Designing a minibinder against a DtxR family regulator

The target is a DtxR family transcriptional regulator from Tissierellia, possibly just one domain of it. The site poses a mixed chemical problem: its helices expose leucines and a tyrosine among charged side chains, next to a short polar loop. A binder has to cover the greasy surface without stranding polar groups away from water. Every structure and binding outcome here comes from computation, and none has been measured.

Target sequence: MSKSESQEMYLKTILLLRLGNQTSRSVDVANELGYSKASVSRAVSLLKGEKLIEVVEGGEIVFTNKGKEKALSVLERYKVLVKILKKLGLDDEEADEEACKLEHVIGDELYAKLKEFSEREDG

Starting binder, 79 residues: PLRGLELYRLVLNADPQNDEELSREFGRFVMRAARRGIAVERIERLTSYGNRFFRGDLSDEEREDFFDFFRDLAEEVDQ

Predicted complex (target, then binder):
């Protein structure tokens, strides 16, 4: 998994935790992803260095404006993929699993075409 | 995990203050809704109402609006 793909998965996870008003510390991210504490700590440090997140008192992870914008973009990509996969006949669980795999690897041009396709009402 | 309508019924009957477990269950439902393709604007509205509900910060009118909104969204997610 590339560095960019790893960052997107962390950003989406932090966003979901915050949208659900859950605690969003490194341990919470680790639990959500099933990753080691060391791996998550390294990723959080990199995201902080890139000014995508901050860590505030108590260890809570919060977004910068740039980081939130990027996280929302990743979540939208995931949702578009789920919608298309369900149109193709996958059930909810299959669509979620496959969308999580695909959201990090498809290019921007393909995504744009998939988004246009997802907005059509024809089969 | 609880279905959305089961959670809705628990929230409807709850004493909102000091019920941290129910608040966490509500948050997990919000996370599921976000994954299920519910628009982010509706997710943010639900989170805002939920936070205020569990703090006891909703007027009677706002609380009824929250319950209607939550029920509709729970039905959508359960399908």
């Amino acid at each position: 998994m590339s560095k960019s793909e790893s960052q997107e998965m962390y950003l989406k996870t932090i966003l979901l935790l915050r949208l659900g008003n859950q605690t969003s510390r490194s341990v919470d991210v680790a639990n959500e992803l099933g990753y080691s504490k060391a791996s998550v700590s390294r990723a959080v440090s990199l995201l902080k260095g890139e000014k995508l997140i901050e860590v505030v008192e108590g260890g809570e992870i919060v977004f910068t404006n740039k980081g939130k914008e990027k996280a929302l973009s990743v979540l939208e990509r995931y949702k578009v993929l789920v919608k298309i996969l369900k149109k193709l006949g996958l059930d909810d669980e299959e669509a979620d699993e496959e969308a999580c795999k695909l959201e990090h690897v498809i290019g921007d041009e393909l995504y744009a075409k998939l988004k246009e396709f997802s907005e059509r009402e024809d089969g | 995990p609880l279905r959305g309508l089961e959670l809705y019924r628990l929230v409807l009957n709850a004493d909102p203050q000091n019920d941290e477990e129910l608040s966490r269950e509500f948050g997990r439902f919000v996370m599921r809704a976000a994954r299920r393709g519910i628009a982010v604007e509706r997710i943010e509205r639900l989170t805002s109402y939920g936070n205020r509900f569990f703090r006891g910060d909703l007027s009677d009118e706002e609380r009824e609006d929250f319950f209607d909104f939550f029920r509709d969204l729970a039905e959508e997610v359960d399908q």

The binder meets the site with its second helix, its third helix and the loop between them. Each step alters the parent, meaning the best design so far. Target residues are always labelled as such, and all others belong to the binder.

Step 1. V40→W enlarges a third-helix valine that packs against target L72. Predicted binding is reduced, and no reliable bound arrangement emerges. The indole ring may be too large for the space that valine fills.

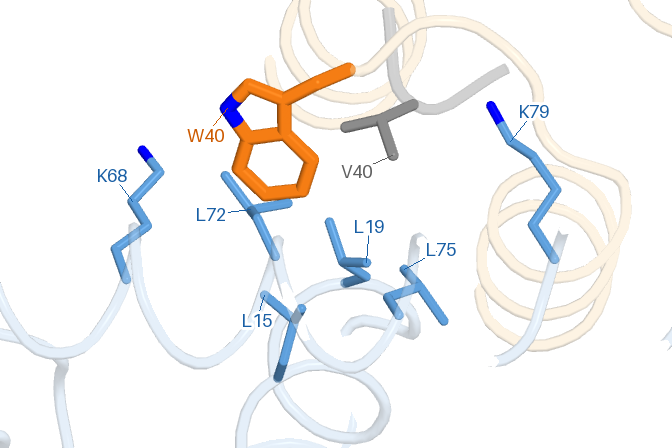
V40→W near target L19, L72 and L75, with the old side chain gray, the new one orange and target residues blue. In every panel, a dashed line is a polar contact in that particular model; the text follows the consensus of the predictions, so the two can differ.

Step 2. R24→M, A39→L and T47→N come together. R24 in the second helix grazes target Q22, loop residue A39 grazes target K79, and T47 in the third helix hydrogen-bonds to the backbone of target L19. The result is a predicted loss, with the binder's placement uncertain. Asparagine may fail to reproduce the hydroxyl's bond, though any of the three could be responsible.

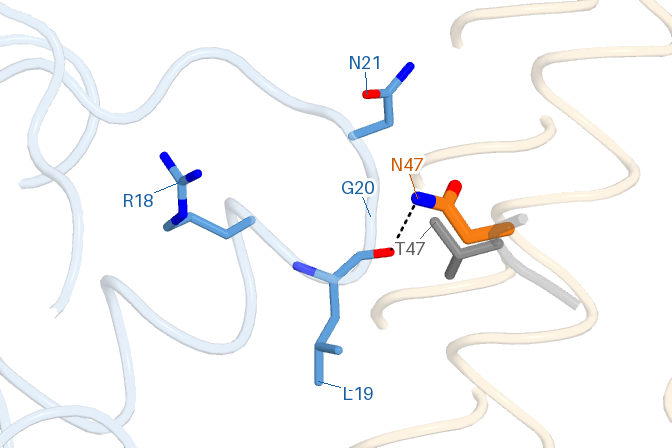
T47→N beside target L19, G20 and N21.

Step 3. G27→A adds a methyl group where the second helix lightly brushes target G20 and Q22. The change is computed to be unfavorable, leaving no dependable model of the complex. Alanine usually suits a helix, so the likelier problem is lack of room against the target.

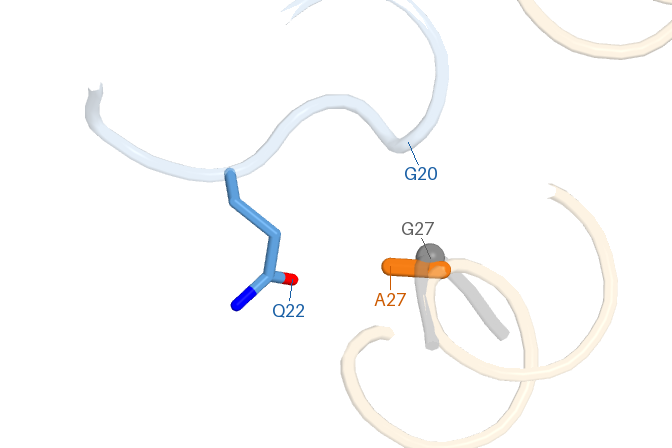
G27→A opposite target G20 and Q22.

Step 4. I38→V shortens a loop residue whose backbone hydrogen-bonds to target K79, while I43→F puts a ring where the third helix rests on target L19. The predicted loss is large, and the binder finds no convincing position. Valine retains the backbone groups, so altered packing is a plausible cause, at either site.

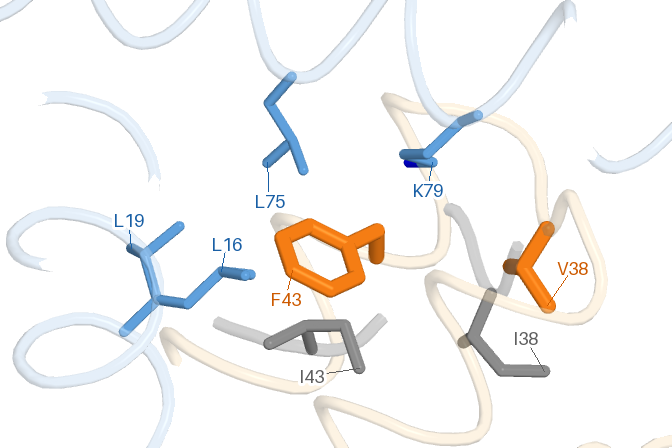
I43→F and I38→V near target L19, L75 and K79.

Step 5. I43→F, at the target L19 contact, is now paired with R35→S. In the second helix, R35 lies against target L16 and Y78 and forms a salt bridge with target E32. Predicted binding is reduced, without a trustworthy docking geometry. Serine is probably too short to cover that leucine and tyrosine, but the phenylalanine may also contribute.

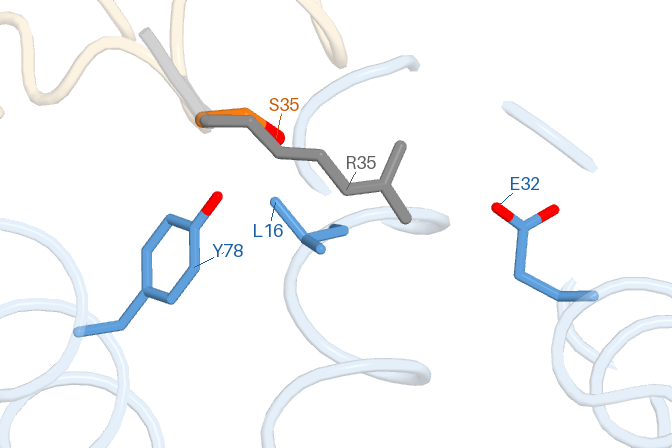
R35→S near target L16, E32 and Y78, with the variant overlaid on the parent's pose.

Step 6. G27→T, M31→W and R36→Y are combined. G27 skims target G20 and Q22, and M31 in the same helix packs on target L16 and L17. Loop residue R36 forms a salt bridge with target D92 but also sits near the like-charged target K86. The combination is computed to be strongly unfavorable, and no clear binding mode remains. Crowding at 27 would agree with step 3, and tryptophan could add to it.

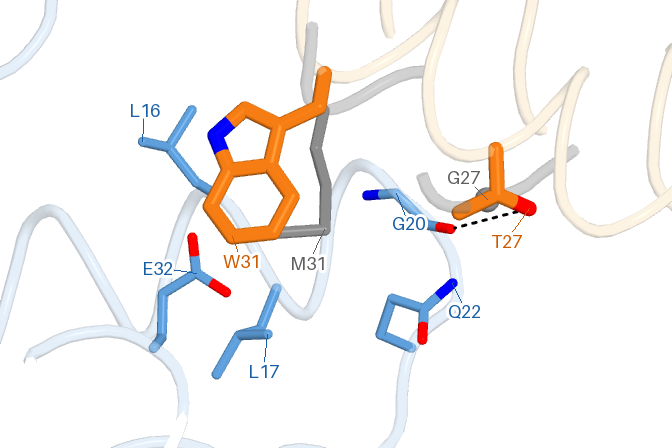
M31→W and G27→T facing target L16, L17, G20 and Q22.

Step 7. V30→R replaces a second-helix valine lying on target G20, and A39→P alters the loop where it just reaches target K79. A large predicted loss follows, with the complex poorly defined. Arginine may fit badly in so close a contact, or proline may distort the loop.

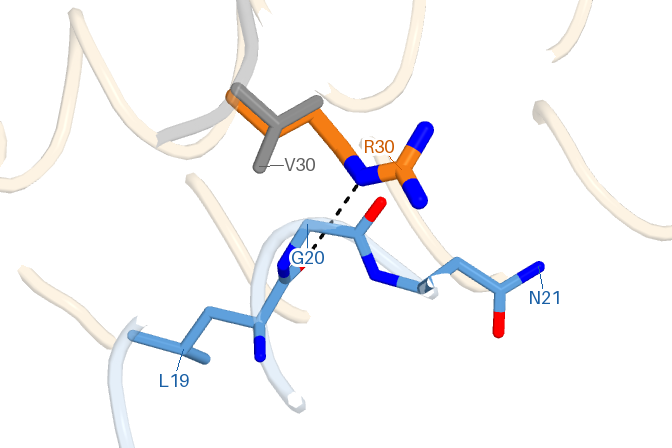
V30→R beside target L19, G20 and N21.

Step 8. V30→L lengthens the side chain on target G20, R36→K alters the partner of target D92, and N51→M removes a third-helix amide that hydrogen-bonds to target N21. Predicted binding is sharply reduced, and the binder cannot be placed with confidence. As in step 7, position 30 may lack room, but neither step tests it alone.

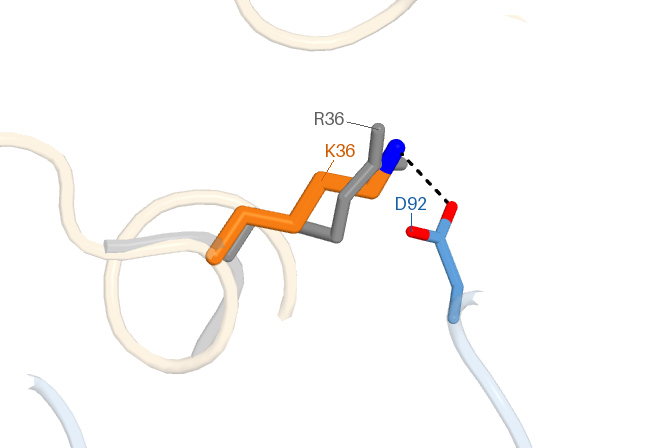
R36→K near target D92.

Step 9. R36→Y replaces the arginine near target D92 and K86, T47→S trims the residue bonded to the target L19 backbone, and R55→N changes a third-helix position with no lasting target contact. The predicted gain is large, and this design becomes the parent. S47 keeps the bond to target L19 and adds two with target N21, one through backbone, while N51 loses its own bond to that residue. Neither Y36 nor N55 holds a steady contact. Removing threonine's methyl may let the helix settle against the target loop, and relief of repulsion from target K86 may help, but their shares cannot be separated.

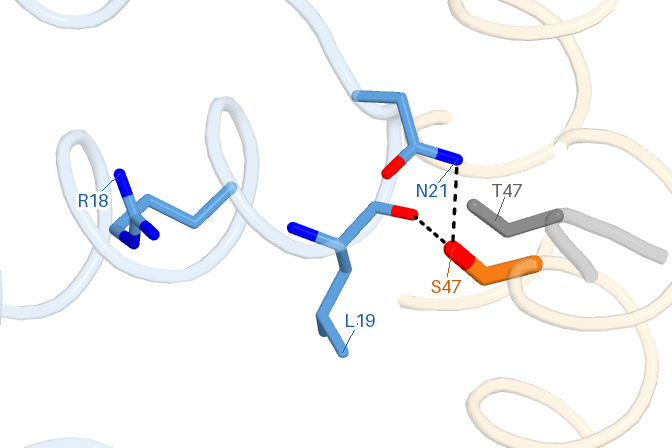
T47→S beside target R18, L19 and N21.

Step 10. R28→E and M31→E put two acids on the second helix. In the parent, R28 forms a salt bridge with target E32, and M31 covers target L16 and L17. The modelled interface deteriorates severely. E28 merely brushes target Q22, while E31 packs on target L16 and G20 and comes close to target E32. S47 gains some packing on target L19. Trading an attractive charge pair for a repulsive one probably explains much of the loss.

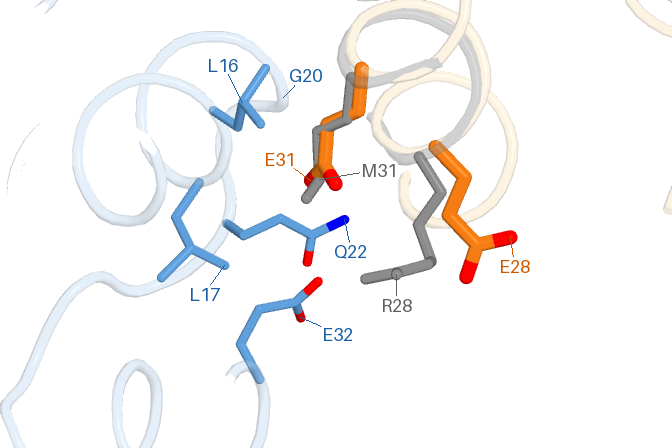
M31→E and R28→E near target L16, L17, Q22 and E32.

Step 11. M31→P alone replaces the methionine on target L16 and L17. This is computed to be highly unfavorable and yields no credible complex. Proline lacks both methionine's reach and a backbone NH, so it may damage the helix as well as the packing.

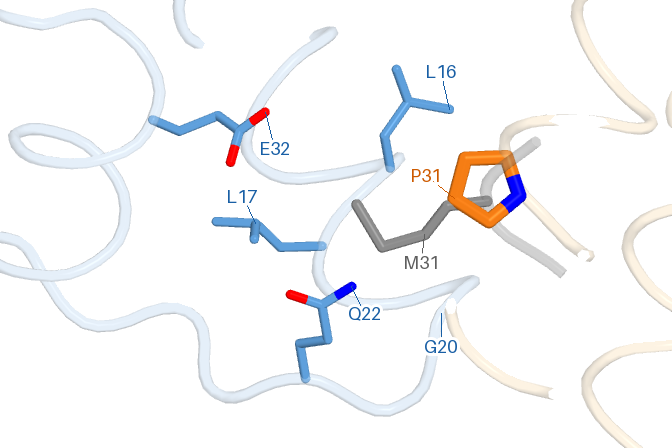
M31→P opposite target L16 and L17.

Step 12. G37→D gives a side chain to a loop glycine that makes only glancing contact with target K79. Predicted binding is improved, and the change is carried forward. D37 lies against target K83 and forms a salt bridge with it. Since nothing else was changed, the gain belongs to the aspartate, most likely through this charge pairing.

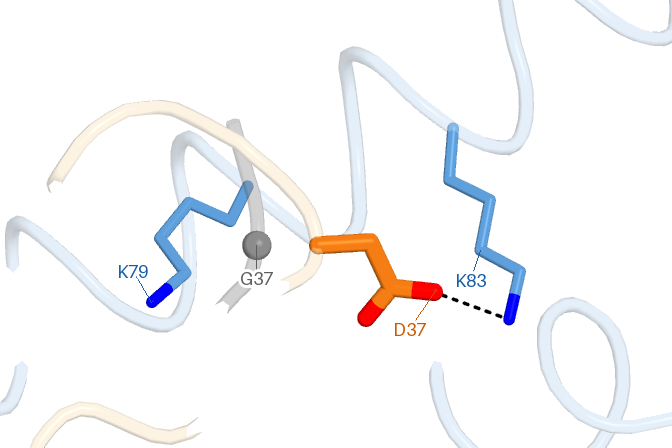
G37→D near target K79 and K83.

Step 13. M31→R puts a charge at the contact with target L16 and L17, and S47→L removes the hydroxyl from the residue bonded to target L19 and N21. There is a large predicted loss, with no well-defined bound position. Both are chemically suspect: arginine's charged tip suits leucines poorly, and a leucine side chain cannot hydrogen-bond.

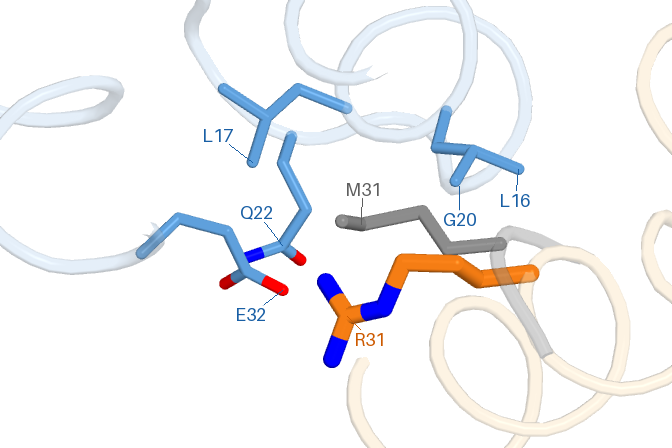
M31→R near target L16, L17 and E32.

Step 14. R35→M and N51→Y are made together. In the current parent, R35 packs on target L16 and Y78, hydrogen-bonds to that tyrosine and pairs with target D96, but lies near the positive target K12. N51 hardly reaches target N21. The modelled interface improves, so both changes enter the parent. M35 preserves the packing without the polar bonds or the repulsion, and Y51 rests on target N21. Read with step 5, this suggests that position 35 needs length more than charge, although the tyrosine could account for the gain.

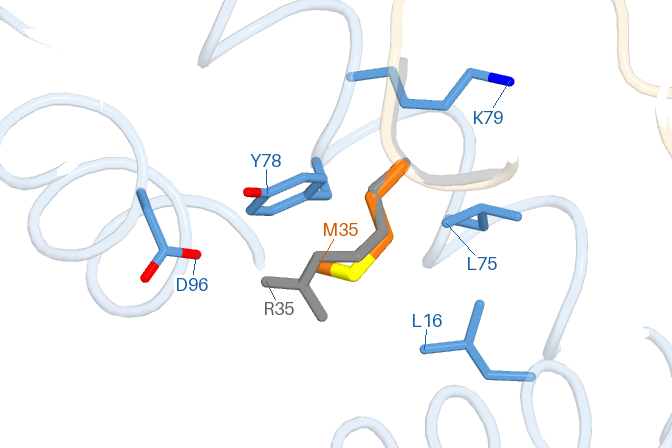
R35→M beside target L16, Y78 and D96.

Step 15. E44→Q, S47→F and Y51→Q all fall on the third helix. E44 forms a salt bridge with target K68, S47 bonds to target L19 and N21, and Y51 leans on target N21. Predicted binding is greatly reduced, and the docking becomes unreliable. The loss of a charge pair, a hydroxyl or aromatic packing could each matter, and trouble with bulk at 47 would fit step 13.

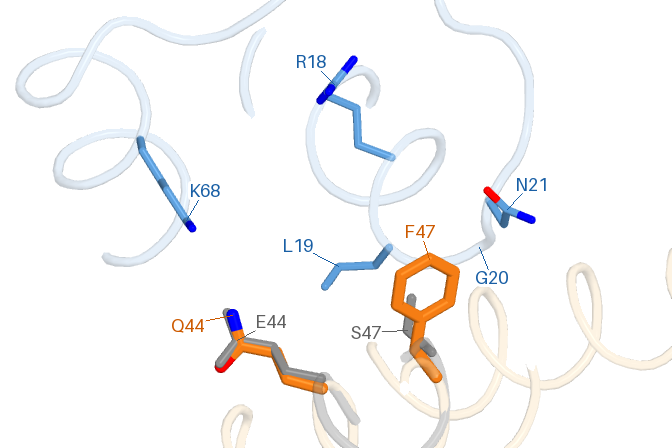
S47→F and E44→Q near target L19, N21 and K68.

Step 16. I43→Y replaces an isoleucine that by now has only slight contact with target L19. The modelled interface deteriorates badly. Y43 packs on target L19 and L75, and S47 gains packing on target L19, but both bonds between S47 and target N21 disappear. The ring apparently shifts the helix at the expense of those bonds, so added packing need not be a benefit. Phenylalanine here also accompanied the losses in steps 4 and 5.

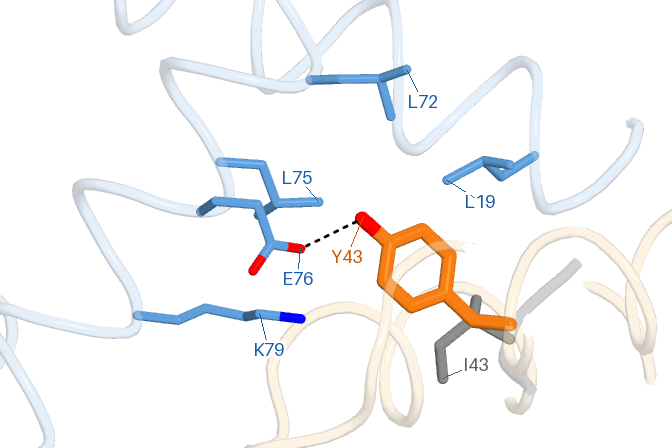
I43→Y among target L19, L72 and L75.

The best design is the one from step 14, carrying R35→M, R36→Y, G37→D, T47→S, N51→Y and R55→N. Its predicted binding is far better than that of the start, and its interface is modelled with confidence.

Final binder: PLRGLELYRLVLNADPQNDEELSREFGRFVMRAAMYDIAVERIERLSSYGYRFFNGDLSDEEREDFFDFFRDLAEEVDQ

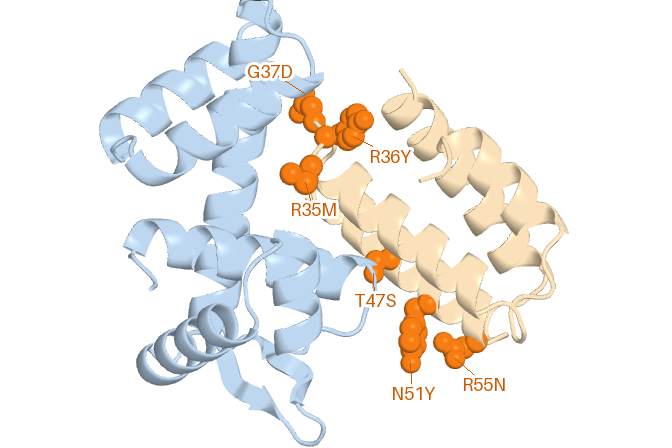
The final complex, with the target pale blue, the binder pale orange and side chains that differ from the start as orange spheres.

For this target, the predictions favor a nonpolar center of modest bulk: V30 on target L19 and G20, M31 on target L16 and L17, and M35 on target L16 and Y78. Around it they favor complementary charges, with R28 facing target E32, D37 facing target K83 and E44 facing target K68. The backbones of A34 and I38 bond to target K79. At the target loop, the preferred design uses a small hydroxyl residue at 47 to bond with target L19 and N21, and a tyrosine at 51 to pack on the latter.

Single changes argue against alanine at 27, proline at 31, tryptophan at 40 and tyrosine at 43. With less certainty, because the changes came in groups, the predictions also disfavor larger residues at 30 and 47, charge at 31 and acids near target E32.